Designing a minibinder against a DUF3793 family protein

An arginine stood out at this site on the target, a DUF3793 family protein from Desulfosporosinus. This one residue offered the starting binder, a chain of 66 residues, a salt bridge, a hydrogen bond and a resting place for aromatic rings. All structures and binding effects here came from computation rather than measurement.

Target sequence: METSILEDKVIYEQLSEICDWLHKNLYYDGYLIRLLDLIGATMVGVKPAELLKIPISEGERKNLALEELKIYFSRDKNIKLREIKKQNGRVQVLFYHSTSLENTLCNKTNLRFLRGLGYPFKDVLGYIGHPSLKLIKINGWKIYGSEKLSNKRYESFLQARTKVRELIYPLANYH

Starting binder: NDDLFSPESDRRFDNEMGFPPSEAFLELARFFSGSSMSPDEYLARLRANIDSLIAEATDEELEELR

Predicted starting complex, target first:
């Protein structure tokens, strides 16, 4: 969380490069713009990773878009894609910000999977079943115990996604 | 409604992609561990090891529990 937020100028340059590349290679893909928005907090390193279940439609467009993103991000040092599994007409894909995920996993214990999505440790323990942690609300994820940290974390994810949307919206309309 | 980012369009697209993922940390844990356990079995294993997880937490993570 600390030190994982990039400066606006760096964020804009990264988003602009990705969007320009996608527009030149795909020509008409609001789907890809929507996908960039959905993983926005991860793209800027605020959230270490995002896990999506992307439909493998019998239509070709969604599969083609995912393959094009794999090609683009194979050159990118900040965002990585990793296919986890294919099941029930969907492919489960992990998008992660390599620097932010590495910082989150720097403690080399069994906690790396608990930290991978950037949720507060207490909320993951509550989900697992810690007897002293009670579910108090659902906002992005199940929030347990005290809500102050979780509200702040949610607000940071939301702000990052909104910032990314504000930056990509003009690029989507430019052409 | 043709707005690329309307509330209805957001809701539809997020649902199509499985966002927010309801079991994401379990899937990550199973993926990195290489486990073939069912999600319920893996969750039960995590539950049985909560004290070990807390013992390995950072000071910042322990602060969250107060």
């Amino acid at each position: 969380m600390e030190t994982s937020i990039l400066e606006d100028k760096v964020i804009y340059e990264q988003l602009s490069e990705i969007c320009d590349w996608l527009h030149k290679n795909l020509y008409y893909d609001g789907y890809l713009i929507r996908l960039l928005d959905l993983i926005g907090a991860t793209m800027v390193g605020v959230k270490p990773a995002e896990l999506l279940k992307i439909p493998i439609s019998e239509g070709e467009r969604k599969n083609l878009a995912l393959e094009e993103l794999k090609i683009y991000f194979s050159r990118d040092k900040n965002i990585k894609l990793r296919e986890i599994k294919k099941q029930n007409g969907r492919v489960q894909v992990l998008f992660y910000h390599s620097t932010s995920l590495e910082n989150t996993l720097c403690n080399k214990t069994n906690l790396r999977f608990l930290r991978g999505l950037g949720y507060p440790f207490k909320d993951v323990l509550g989900y697992i079943g810690h007897p002293s942690l009670k579910l108090i609300k659902i906002n992005g994820w199940k929030i347990y115990g005290s809500e102050k940290l979780s509200n702040k974390r949610y607000e940071s994810f939301l702000q990052a996604r909104t910032k990314v949307r504000e930056l990509i919206y003009p690029l989507a309309n430019y052409h | 409604n043709d707005d690329l980012f309307s509330p209805e369009s957001d809701r539809r697209f997020d649902n199509e992609m499985g966002f927010p993922p309801s079991e994401a940390f379990l899937e990550l844990a199973r993926f990195f561990s290489g486990s073939s356990m069912s999600p319920d079995e893996y969750l039960a294993r995590l539950r049985a090891n909560i004290d070990s997880l807390i013992a390995e937490a950072t000071d910042e993570e322990l602060e969250e529990l107060r």

That arginine, target Arg34, met the binder's opening loop and first helix. Each design was made from the best so far, the incumbent, and compared with it.

1. Following L53I and E56A, predicted binding was essentially unaltered, and neither mutation was kept. In the binder's third helix, Ile53 still touched target Leu111 but traded Leu125 for Phe121. Binder Ala56 gave up the glutamate's contacts with target Thr109 and Leu111, while its backbone hydrogen-bonded to Arg112.

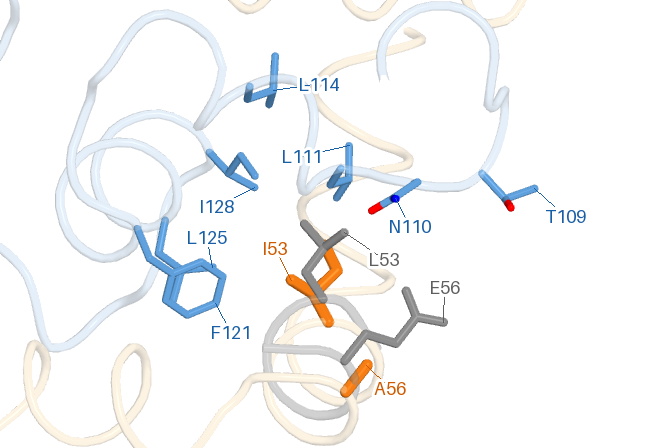
L53I and E56A near target Leu111, Phe121 and Leu125, with old side chains gray, new ones orange and target residues blue. Throughout, dashed lines are the polar contacts of just the one model drawn; the text counts only contacts that most of the models share.

2. The sequence containing G18S was predicted to bind more tightly and became the incumbent. This loop residue had only grazed target Lys53, and serine also brushed Leu38 and Leu52. Its binder neighbor Phe19 shifted from target Leu38 and Glu50 to Leu51, Lys53 and Gln92. Serine is less flexible than glycine, so it may have helped by settling the loop.

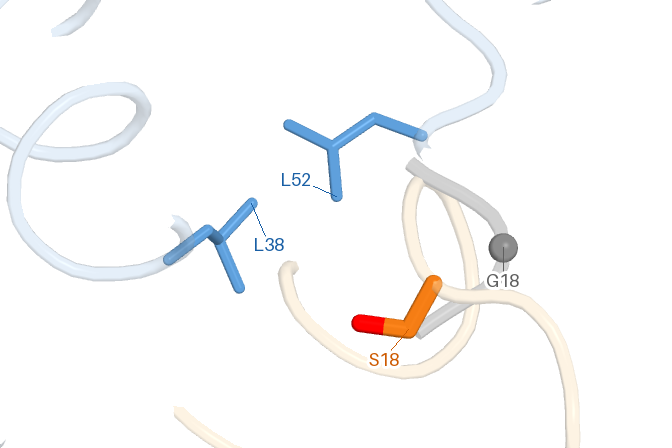
G18S beside target Leu38 and Leu52.

3. Given L28E, R47S and E61H, the binder was expected to bind far worse, and the incumbent stayed. Binder Leu28 had nestled among target Leu51, Ile84, Leu94 and Leu117, Arg47 had hydrogen-bonded to target Gly129, and Glu61 had paired with target Arg115. The variant could not be placed reliably. Burying a charge among hydrophobic residues was a plausible cause, though no mutation was isolated.

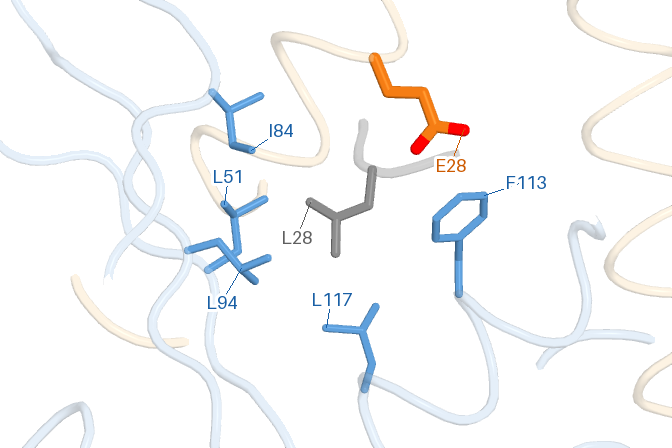
L28E laid onto the incumbent's pose, among target Leu51, Ile84, Leu94 and Leu117.

4. Against the incumbent, the variant with F13K, F25Y and E64K was computed to bind far more weakly and was dropped. Binder Lys13 lost the ring's contacts with target Tyr31, Arg34 and Leu38, and binder Lys64 lost hydrogen bonds to the backbone of target Phe121 and Lys122. Either loss could have mattered, since lysine supplies neither a flat ring nor a side-chain acceptor. Binder Tyr25 still met target Leu114 and Val124, but brought a hydroxyl to that oily surface.

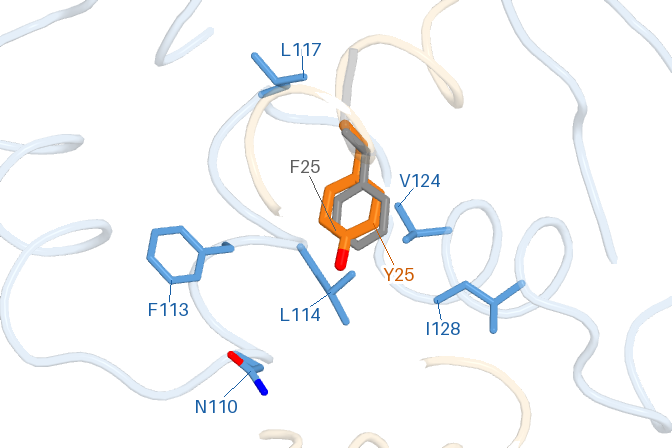
F25Y near target Leu114, Val124 and Ile128.

5. Put simply, N1Q left the binder sticking about as before in the prediction, and it was not retained. At the binder's tip, asparagine had skimmed target Asn173, while glutamine found no lasting partner. There seemed little to lose here.

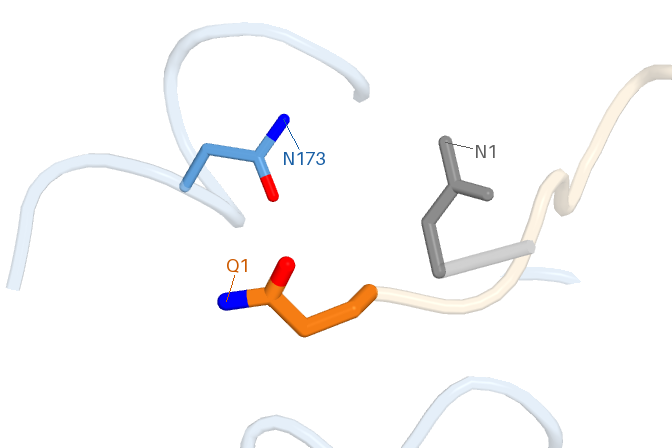
N1Q with target Asn173.

6. For F5Y with R47W, the computed consequence was no real difference, so the incumbent remained. In the binder's opening loop, Tyr5 kept target Tyr169 but left Arg34 and Ala172. Binder Trp47 added contact with target Pro131 but lost the hydrogen bond to Gly129. Gains and losses may have balanced.

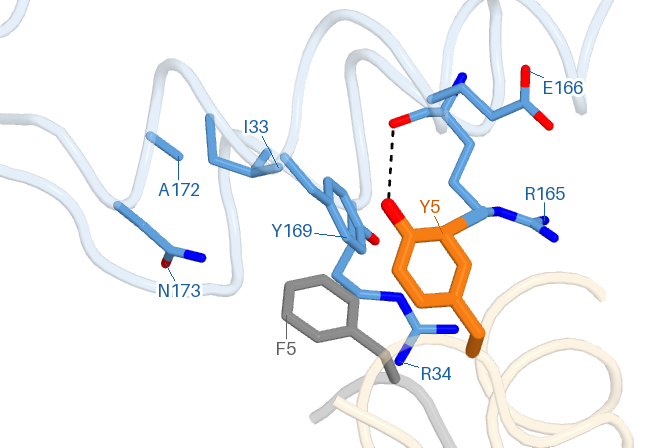
F5Y near target Arg34, Tyr169 and Ala172.

7. Following S22I and L53N, predicted binding was reduced, and both were discarded. In the binder's second helix, Ile22 spread beyond target Tyr127 to Tyr119, Asp123, Val124 and Trp141, while binder Asn53 still touched target Leu111. The contacts alone did not explain the decline, though a polar amide may have suited that leucine poorly.

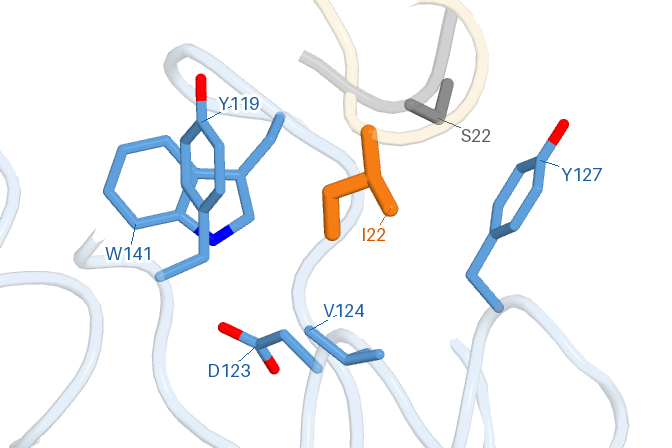
S22I among target Tyr119, Val124, Tyr127 and Trp141.

8. The sequence containing L43R, R47K and L53I bound more tightly in the model and became the incumbent. Along the binder's third helix, Arg43 left target Ile128 but hydrogen-bonded to the backbone of Tyr127, which a leucine side chain cannot do. Binder Lys47 lost the bond to target Gly129, and binder Ile53 added target Phe121. Since L53I had also appeared in a tie, it could not simply be given the credit.

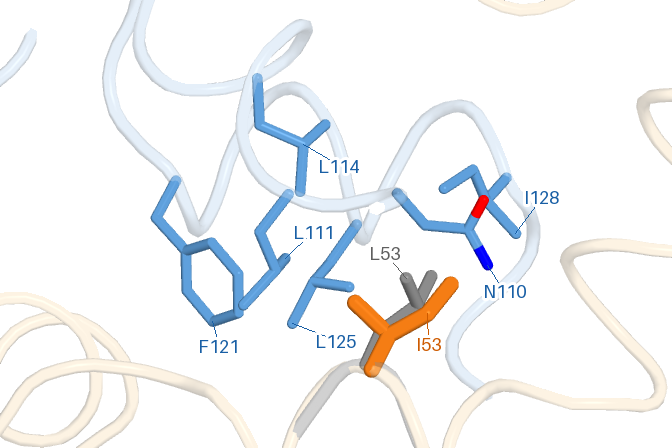
L53I near target Leu111, Leu114 and Phe121.

9. Given S22Q and L28Y, the binder was expected to bind better, and this design took over as incumbent. Binder Gln22 kept target Tyr127 and reached Lys142. Binder Tyr28 retained target Leu94 and Leu117, exchanged Leu51 and Ile84 for Phe113 and Gly116, and hydrogen-bonded to the Phe113 backbone. A ring tipped with a hydroxyl plausibly suited a greasy pocket with a backbone partner, but either mutation could have contributed.

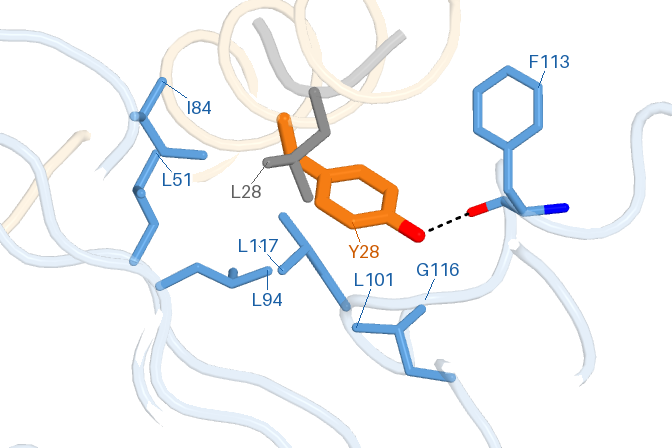
L28Y among target Leu94, Phe113, Gly116 and Leu117.

10. The variant with N1Q and M17L matched the incumbent in predicted binding and was set aside. Binder Gln1 now rested against target Asn173. In the binder's first helix, Leu17 swapped target Leu35 for Pro55, preserving contact with Tyr31 and Leu38 and the backbone bond to Lys53. One hydrophobic side chain apparently stood in for another.

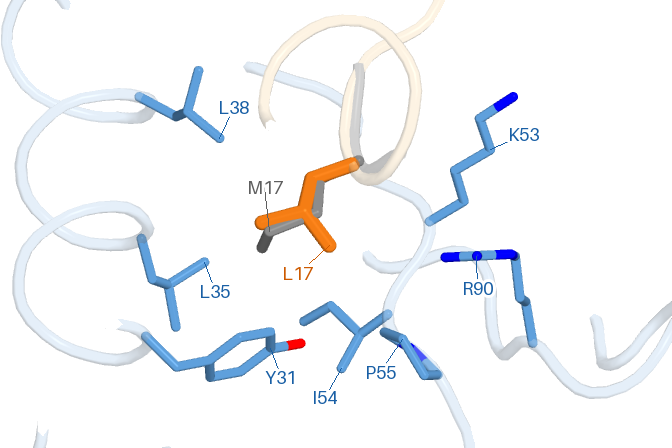
M17L near target Tyr31, Leu38, Lys53 and Pro55.

11. In short, F32A left the modelled grip about the same and was not adopted. Removing this ring from the binder's second helix lost target Leu105 but preserved contact with Phe113, suggesting that the ring was dispensable.

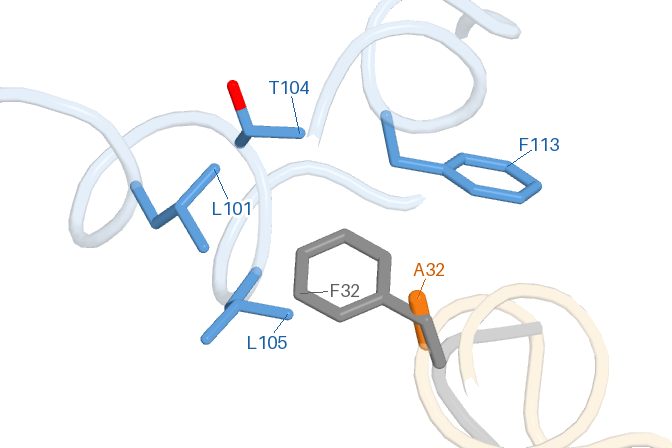
F32A beside target Leu105 and Phe113.

12. Combining F13Y, F32A and E64Q made no appreciable difference to predicted binding, and the incumbent held. Binder Tyr13 kept a ring against target Tyr31 and Arg34, and Ala32 behaved as before. In the binder's last helix, Gln64 maintained the hydrogen bonds to the backbone of target Phe121 and Lys122, which evidently needed no negative charge.

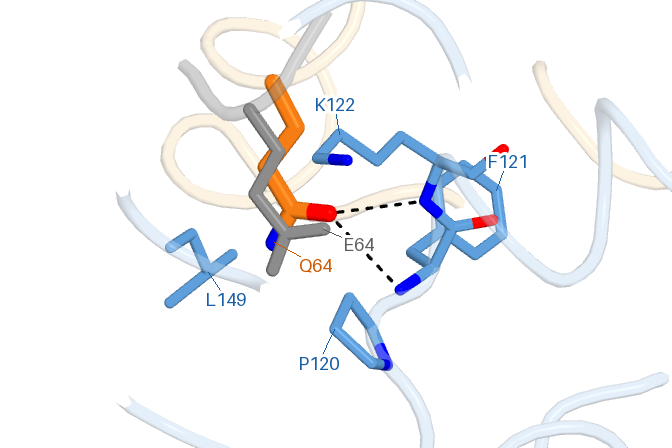
E64Q near target Phe121, Lys122 and Leu149.

13. Following E56G, computed binding was much the same, so the glutamate stayed. Binder Gly56 lost contact with target Asn110 and Leu111, including a hydrogen bond, but its backbone still bonded to Arg112. New hydrogen bonds elsewhere, including one from binder Ser52 to target Asn110, may have compensated.

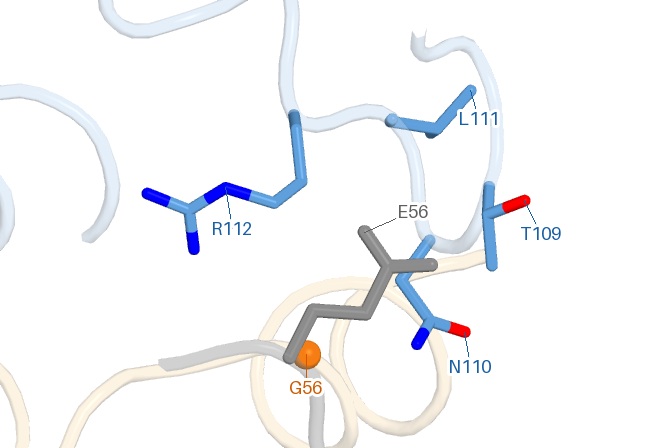
E56G beside target Asn110, Leu111 and Arg112.

14. The sequence containing I50M and I53Q was predicted to bind more loosely and was rejected. Binder Met50 added target Ile128 and Gly129, whereas binder Gln53 kept Leu111 but lost Leu114 and Phe121 on the target. As with asparagine earlier, a polar residue at position 53 seemed the likelier liability, although neither was tested alone.

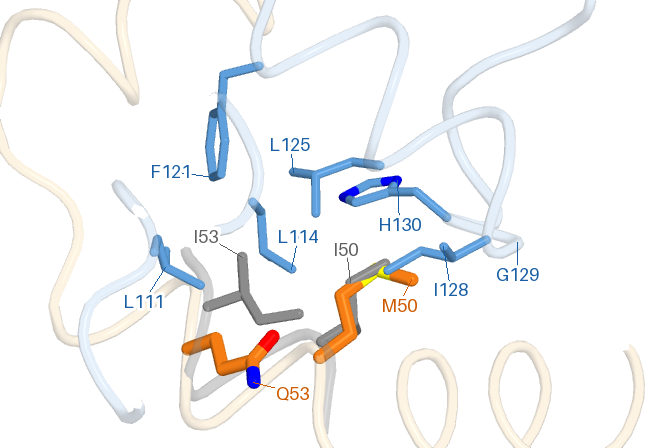
I50M and I53Q near target Leu111, Leu114, Phe121 and Ile128.

15. Given D10E, E27R and S52R, the binder was expected to bind about as well, and none was carried forward. Binder Glu10 kept its salt bridge to target Arg165 and switched from Arg34 to Arg161, but approached the like-charged Asp37. Binder Arg27 replaced a salt bridge to target Lys85 with a hydrogen bond to Gln92 and contact with Leu51, while binder Arg52 leaned on target Leu111. These exchanges perhaps cancelled out.

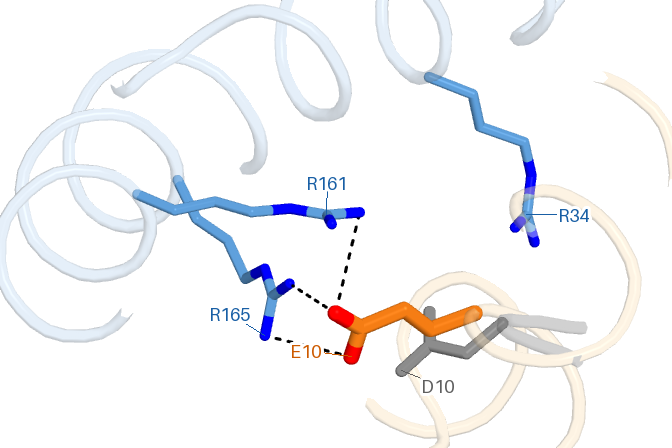
D10E with target Arg34, Arg161 and Arg165.

16. The variant with D14R and E64Q tied with the incumbent in predicted binding and did not replace it. Binder Arg14 surrendered salt bridges to target Arg34 and Arg161 and lay against Leu38, while binder Gln64 again preserved its hydrogen bonds. Salt bridges compete with water, which may explain why a charge reversal appeared to cost so little.

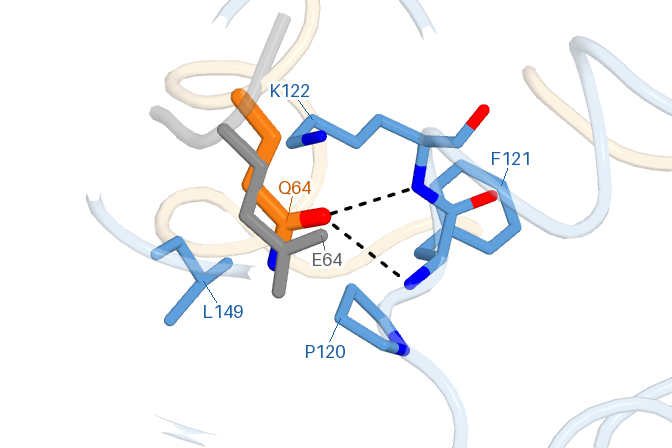
E64Q with target Pro120, Phe121, Lys122 and Leu149.

The best design overall was the ninth, carrying G18S, S22Q, L28Y, L43R, R47K and L53I. It was predicted to bind far better than the start, with a confidently modelled interface.

Final binder: NDDLFSPESDRRFDNEMSFPPQEAFLEYARFFSGSSMSPDEYRARLKANIDSIIAEATDEELEELR

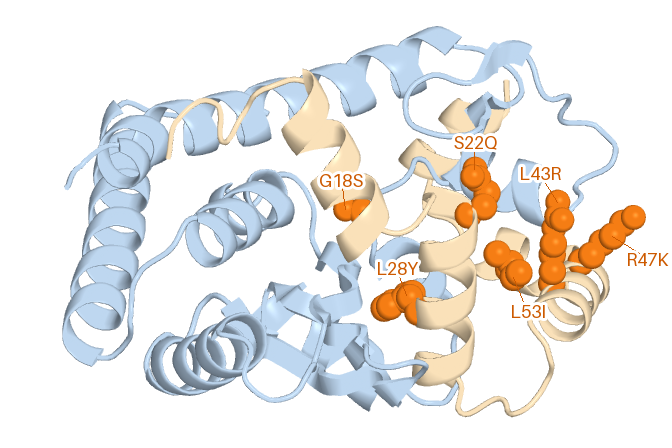
The final complex, with the target pale blue, the binder pale orange and the mutated side chains as orange spheres.

So what did this target want? The predictions favored a broad hydrophobic face with polar groups placed to meet the target's backbone. Binder Phe5, Phe13 and Met17 covered the region around target Arg34, binder Phe19 lay along the target strand at Leu51 to Lys53, and binder Phe25, Tyr28, Leu46, Ile50 and Ile53 covered the target surface from Leu111 to His130. Serine at binder position 18 was the only gain shown in isolation. Gln22 with Tyr28, and Arg43 with Lys47 and Ile53, were favored as groups.

On the binder, the predictions pointed toward a ring at 13, a hydrophobic side chain at 17 and 53, tyrosine or leucine at 28, and a hydrogen-bond acceptor at 64, with latitude at 1, 32 and 56. They argued against glutamate at 28, lysine at 13 or 64, polar amides at 53 and possibly tyrosine at 25, although each of those warnings was inferred from mutations made together.